The surface this nanobody covers is a largely helical face of a Sel1 repeat family protein from Chryseobacterium, where hydrophobic side chains lie among polar and charged ones. All structures and binding effects described here are computed estimates that only experiments could confirm.

Target sequence: MFSCRTDPKNKDRDEFDAALIKKSSDLQLSGEYEALIELNIEYLKKAAKMGYKEGIGLCYLNMAEVNVSAGNYEKALFFSIKQKKI

Starting nanobody, numbered sequentially along the chain: QVQLVESGGGLVQAGGSLRLSCAASGNLGILATMGWYRQTPGSQRELVATIVVVGGRVAGNTNYVDSVKGRFTISGDNAKNTVYLQMSSLKPEDTAVYYCNLVKRRGVLGPGTDYWGQGTQVTVSS

Computed backbone of the complex, before any changes:
Amino acid sequence: MFSCRTDPKNKDRDEFDAALIKKSSDLQLSGEYEALIELNIEYLKKAAKMGYKEGIGLCYLNMAEVNVSAGNYEKALFFSIKQKKI
Amino acid sequence: QVQLVESGGGLVQAGGSLRLSCAASGNLGILATMGWYRQTPGSQRELVATIVVVGGRVAGNTNYVDSVKGRFTISGDNAKNTVYLQMSSLKPEDTAVYYCNLVKRRGVLGPGTDYWGQGTQVTVSS
């Protein structure tokens, strides 16, 4: 196998990141916080399946920040703690 | 904490090229935005280009100020926590101190913590 500039795992992780960031940004800007949480739960399962620990952390980071934005500080702390364990 | 070290600045003729490097060290967090700003004496720092970083990996999400689109390219080395600014077709008005910036983010649209490098001088002679 010839080594290239991009590790195959990096391509899958880049696609995960780009999709999650774009979709999360759109939902956050439109104020669709429930859909945003559901999206990040979906991506959390995806990241776990891929063994992508940083992707898991990104999902928890997003869910924590959504709850800060919504004033739900107990849930925000919960997700922040989860993210920090990654 | 995060430390940023720029290199690659210098003197170049108009129409020429330079590549700036910014090596990041320390805890970058899960989500960061890295990029370049520039500043001339008496002015505020101006955004030049940014790129998203996830878990120390440089992702493909980039942004540029209009005045550099098509001439400057931001990229990175996924193994080295290093971002680059390839500057081509340089003009005298690109003369500035270029600063590397990292924003350690708390979510896609959340606030962040800024870190700055020491700056590197780029001088474009006519």

All three binding loops reach the target. In CDR1, Ile30 and Leu31 lie around target Leu58. In CDR2, Val54 touches target Asp17 and Arg57 touches target Asn10. In CDR3, Val108 rests on target Ile21, Ser24 and Ser25, with a backbone hydrogen bond to Asn62, while Leu109 meets target Gln28 and Leu29. Each candidate edits the current lead, initially this nanobody.

The first candidate, p.Val52Gly with p.Val108Ile, is predicted to be less able to bind the target. CDR2 Val52 only grazes target Ile21, whereas Val108 is closely engaged, and the variant has no reliable placement. Glycine may loosen CDR2, or isoleucine may crowd the space at 108; the pair cannot separate these possibilities.

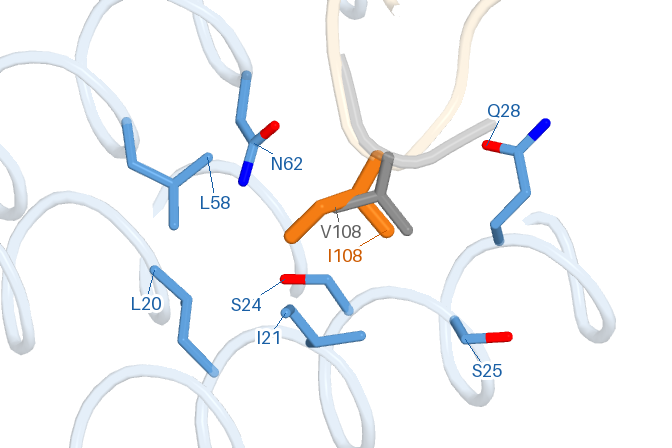
The p.Val108Ile edit near target Ile21, Ser24, Ser25 and Asn62, with the old side chain gray, the new one orange and target residues blue. In every panel, a dashed line is a polar contact in that particular model; the text follows the consensus of the predictions, so the two can differ.

With p.Arg105Lys and p.Thr113Tyr in CDR3, the modelled complex is about as tight as the current lead's. Lysine keeps the charge and, like arginine, only brushes target Leu61, while neither residue at 113 makes lasting contact. The backbone hydrogen bond from Val108 to target Asn62 disappears without evident cost. The lead stands.

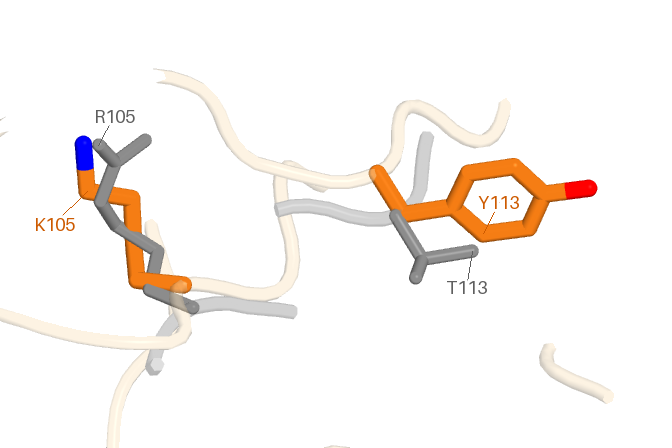
The p.Arg105Lys and p.Thr113Tyr edits, with no target residue close enough to draw.

For p.Leu109Asp with p.Gly110Lys, predicted binding strength shrinks sharply. Leu109 lies against target Gln28 and Leu29, and Gly110 skims target Glu65; afterward, no dependable complex emerges. Burying aspartate means stripping water from a charge, a plausible cost, although lysine could also disturb the loop.

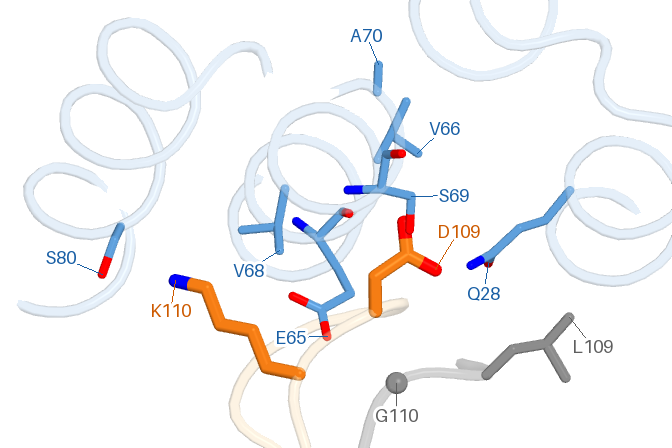
The p.Leu109Asp and p.Gly110Lys edits, overlaid on the earlier pose near target Gln28, Glu65 and Val66.

Pairing p.Leu31Ile with p.Leu109Glu pushes computed binding steeply downward. Leu31 ordinarily contacts target Leu58 and Leu61, but this variant cannot be positioned with confidence. A second acid at 109 strengthens the suspicion that charge is unwelcome there, though isoleucine's different branching at 31 may contribute.

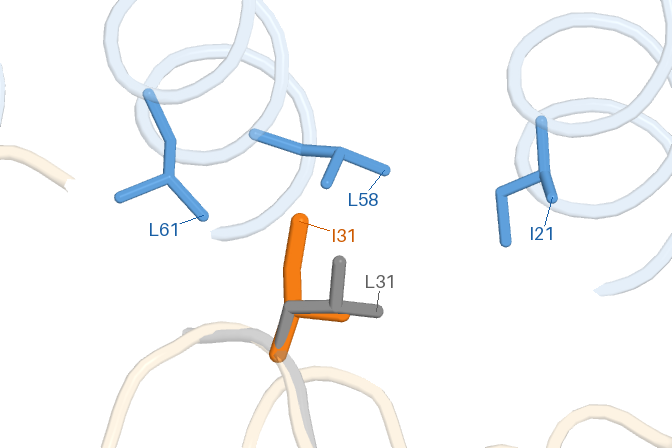
The p.Leu31Ile edit, overlaid on the earlier pose beside target Ile21, Leu58 and Leu61.

The candidate carrying p.Ile30Tyr and p.Leu109Tyr behaves in the model as an equivalent of the current lead. Tyr30 keeps isoleucine's contacts with target Gly57, Leu58 and Gln83, adds Leu61 and Glu54, and hydrogen bonds to the Glu54 backbone. Tyr109 retains target Gln28 but loses Leu29. Elsewhere, binder Val54 shifts from target Asp17 to Glu54 and Leu58, and the backbone of binder Gly60 bonds to target Asp14. Gains and losses may cancel, and neither edit is kept.

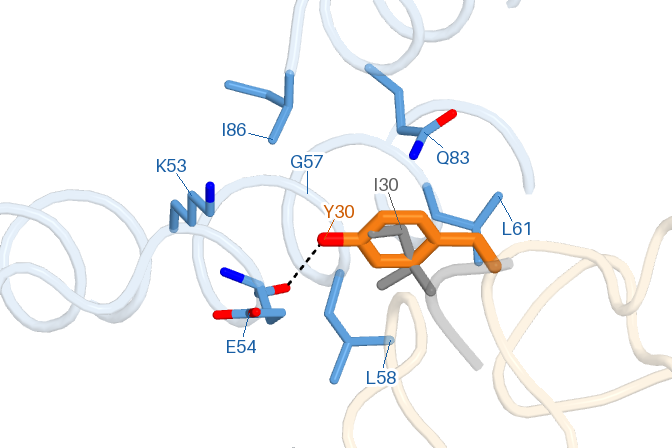
The p.Ile30Tyr edit among target Glu54, Gly57, Leu58, Leu61 and Gln83.

The p.Arg106Val variant is expected to be a weaker binder. This CDR3 arginine has only marginal contact with target Leu61 and Glu65, yet with valine the pose becomes uncertain. Attraction to Glu65 may matter, since opposite charges act over a distance.

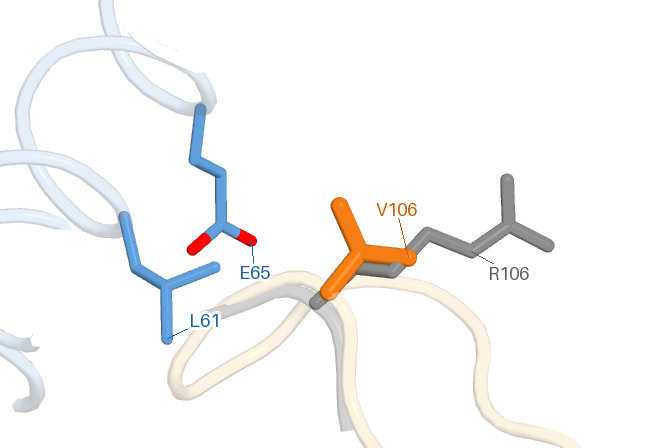
The p.Arg106Val edit near target Leu61 and Glu65.

The complex with p.Arg57Ser is predicted to be much looser than the current lead's. Arginine touches target Asn10, and serine leaves no trustworthy pose. That contact hardly explains so large an effect, but the target's nearby Asp14 and Asp17 could favor a long, positive side chain.

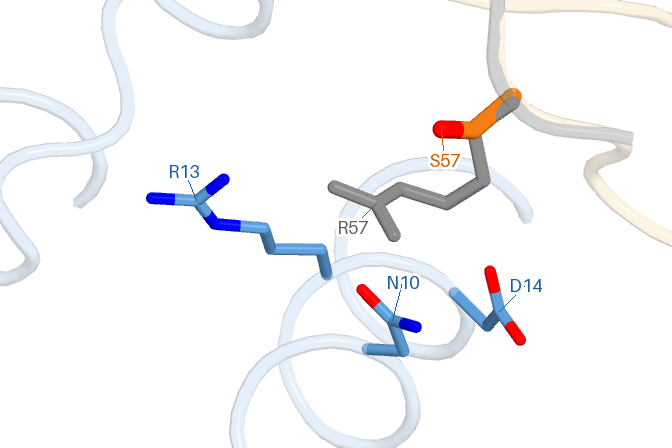
The p.Arg57Ser edit, overlaid on the earlier pose near target Asn10, Arg13 and Asp14.

For p.Arg57His, the computed strength of binding also falls far. The arrangement that puts arginine against target Asn10 gives way to an unresolved one. Histidine is bulkier than serine but shorter than arginine and mostly neutral, so bulk and polarity alone seem insufficient. The starting nanobody remains the lead.

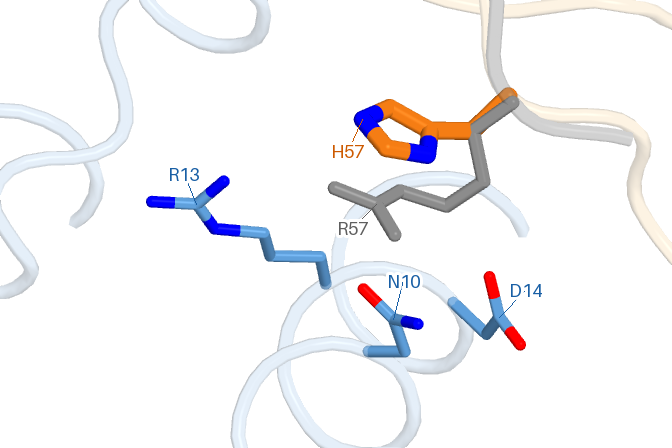
The p.Arg57His edit, overlaid on the earlier pose near target Asn10, Arg13 and Asp14.

Together, p.Leu31Phe and p.Leu109Phe push predicted binding strongly upward. Phe31 keeps target Leu58 and exchanges Leu61 for Ile21. Phe109 keeps target Gln28, gives up Leu29 and reaches Ser24, Leu36, Asn62, Glu65 and Val66. Its broad, nonpolar ring appears to fill the space between helices better than leucine. Binder Ile30 also gains target Leu61, Val52 settles on target Ile21, and Arg106 hydrogen bonds to target Ser80. Neither edit can take sole credit, and both enter the new lead.

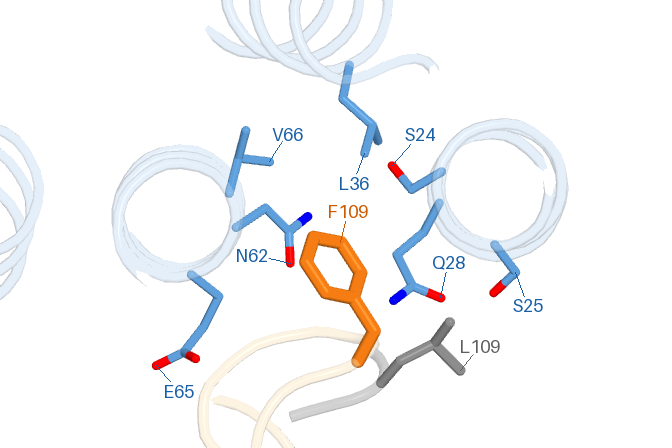
The p.Leu109Phe edit among target Ser24, Gln28, Leu36, Asn62, Glu65 and Val66.

The p.Val58Ala candidate is modelled as a binder on a par with the current lead. Neither side chain at this CDR2 position holds on to the target, so trimming it presumably costs little, although binder Val52 slips off target Ile21. The edit is set aside.

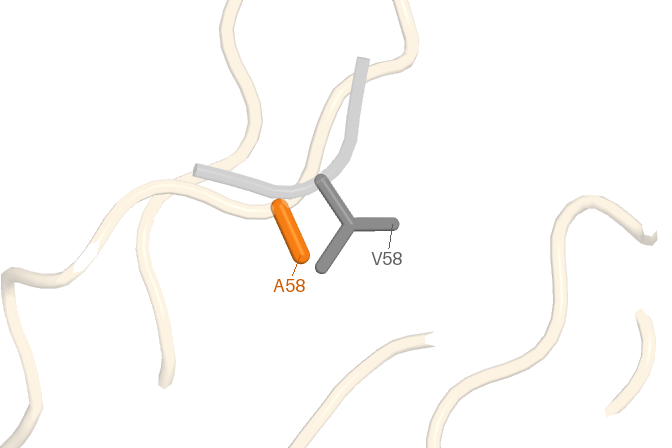
The p.Val58Ala edit, with no target residue close enough to draw.

The p.Phe109His variant is predicted to be far less able to bind. Phenylalanine nestles against target Leu36, Val66 and their neighbors, while histidine yields no credible placement. A ring alone is evidently not enough: histidine is smaller and more polar, and its nitrogens may lack hydrogen bond partners here.

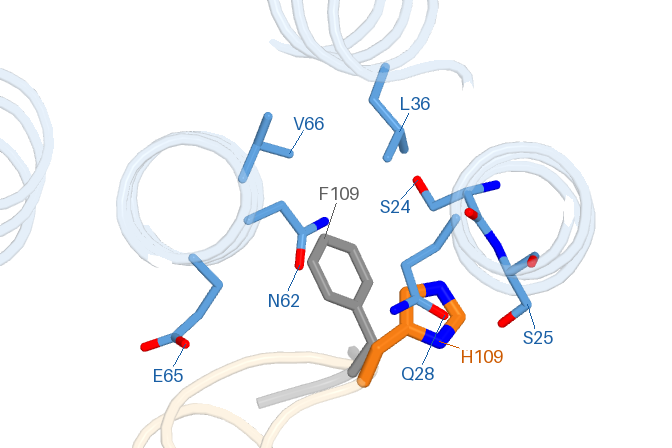
The p.Phe109His edit, overlaid on the earlier pose among target Gln28, Leu36, Glu65 and Val66.

With p.Gly110Pro, the computed complex is tighter than the current lead's. Glycine skims target Glu65 and proline merely skims Gln28, so direct contact explains little. Proline restricts the backbone and may hold CDR3 in a suitable shape. Farther away, binder Val54 gains target Glu54 and Leu58, and framework Asn61 trades contact with target Ala18 for a hydrogen bond to the Asp14 backbone. Binder Val52 and Arg106 release target Ile21 and Ser80, respectively. Pro110 joins the lead.

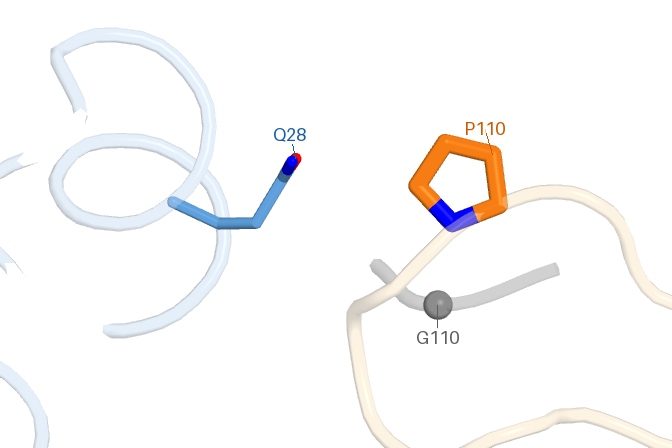
The p.Gly110Pro edit beside target Gln28, with the old binder overlaid on the new pose.

For p.Arg57Gln with p.Val108Tyr, expected binding strength drops greatly. In the current lead, Arg57 forms salt bridges with target Asp14 and Asp17 and hydrogen bonds with Asn10 and Tyr52, while Val108 fits against target Ser24, Ser25, Gln28 and Asn62. The variant finds no convincing pose. Neutral glutamine cannot form salt bridges, and tyrosine may be too large for valine's place; either could be responsible.

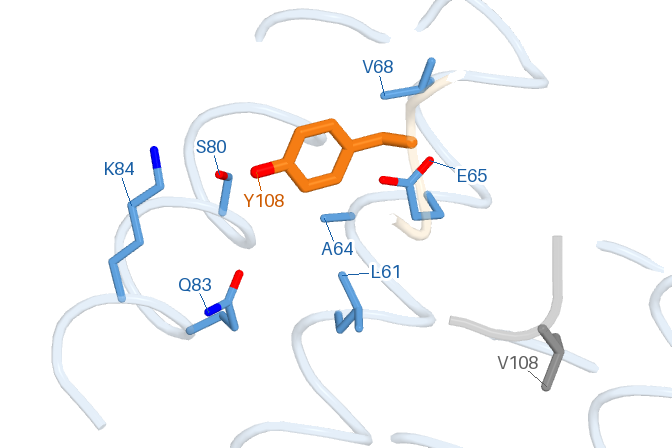
The p.Val108Tyr edit, overlaid on the earlier pose near target Leu61, Ala64, Glu65 and Gln83.

Combining p.Ile30Tyr with p.Val58Ala moves predicted binding upward. Tyr30 keeps target Gly57 and Gln83 and gives up Leu58 and Leu61, but now lies against Glu54 and hydrogen bonds to its backbone. Position 58 still has no stable contact. Since p.Val58Ala alone changes little in an earlier lead, tyrosine is the likelier contributor, though it is not tested alone. Both edits are carried forward.

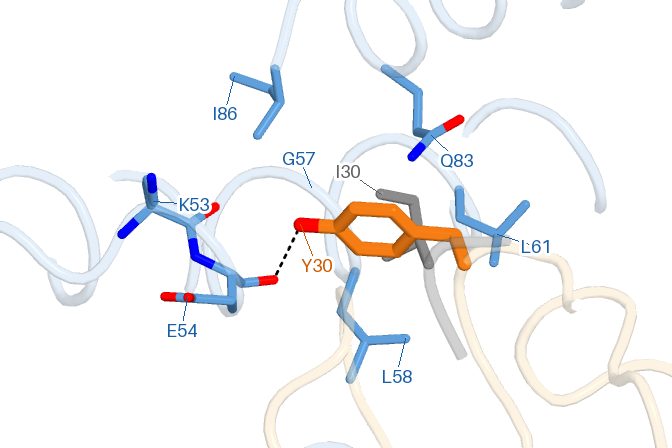
The p.Ile30Tyr edit beside target Glu54, Gly57 and Gln83.

The p.Phe109Asp candidate behaves in the model as a severely compromised binder. Phe109 now contacts target Gln28, Tyr33, Leu36, Glu65, Val66 and Ser69, whereas the aspartate variant has no well-defined pose. Here the acid is tested alone, and it probably both leaves a nonpolar space unfilled and repels target Glu65.

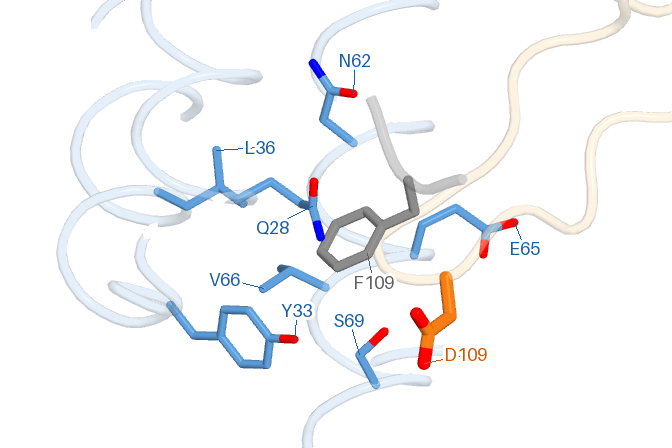
The p.Phe109Asp edit, overlaid on the earlier pose among target Tyr33, Leu36, Glu65 and Val66.

The p.Arg57Asp and p.Val108Asn variant is expected to bind much more weakly. Arginine's salt bridges and valine's fit against target Ser24, Ser25, Gln28 and Asn62 give way to an unreliable complex. Aspartate would bring negative charge toward target Asp14 and Asp17, and asparagine would replace a nonpolar side chain with a polar one. Their separate costs are unknown.

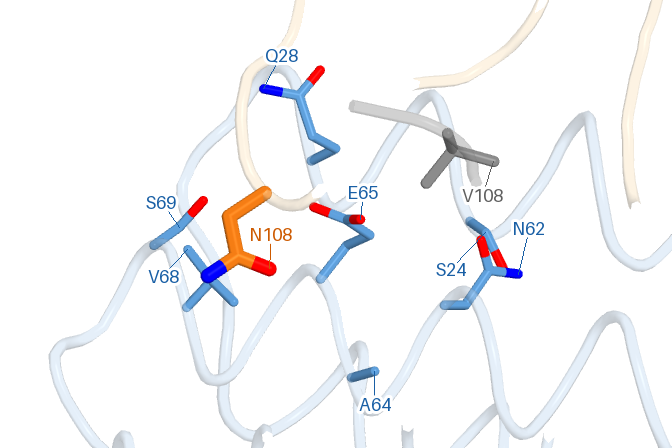
The p.Val108Asn edit, overlaid on the earlier pose near target Ser24, Gln28 and Asn62.

The best design overall carries p.Ile30Tyr, p.Leu31Phe, p.Val58Ala, p.Leu109Phe and p.Gly110Pro. It has a confidently modelled interface and is predicted to bind far better than the starting nanobody.

Final sequence: QVQLVESGGGLVQAGGSLRLSCAASGNLGYFATMGWYRQTPGSQRELVATIVVVGGRAAGNTNYVDSVKGRFTISGDNAKNTVYLQMSSLKPEDTAVYYCNLVKRRGVFPPGTDYWGQGTQVTVSS

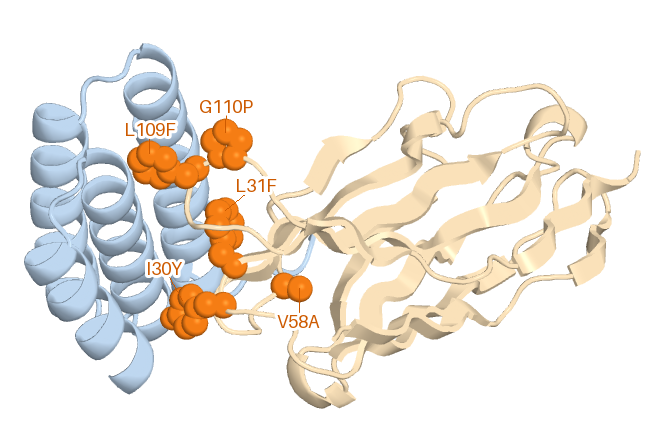
The final complex, with the target pale blue, the binder pale orange and side chains that differ from the start as orange spheres.

Against this target, the predictions favor nonpolar packing flanked by positive charges. Binder position 109 is best served by phenylalanine against target Tyr33, Leu36 and Val66, accompanied by Phe31 on target Ile21 and Leu58. Position 57 calls for arginine facing target Asp14 and Asp17, and position 106 for arginine, which in the final model forms a salt bridge with target Glu65. Proline suits 110, and tyrosine at 30 appears useful for reaching the target's Glu54 backbone. Compact valine is the safest choice at 108, although its alternatives appear only in paired edits. Positions 58, 105 and 113 seem tolerant of the changes tried. The predictions discourage acids or histidine at 109, and the loss of either arginine at 57 or 106.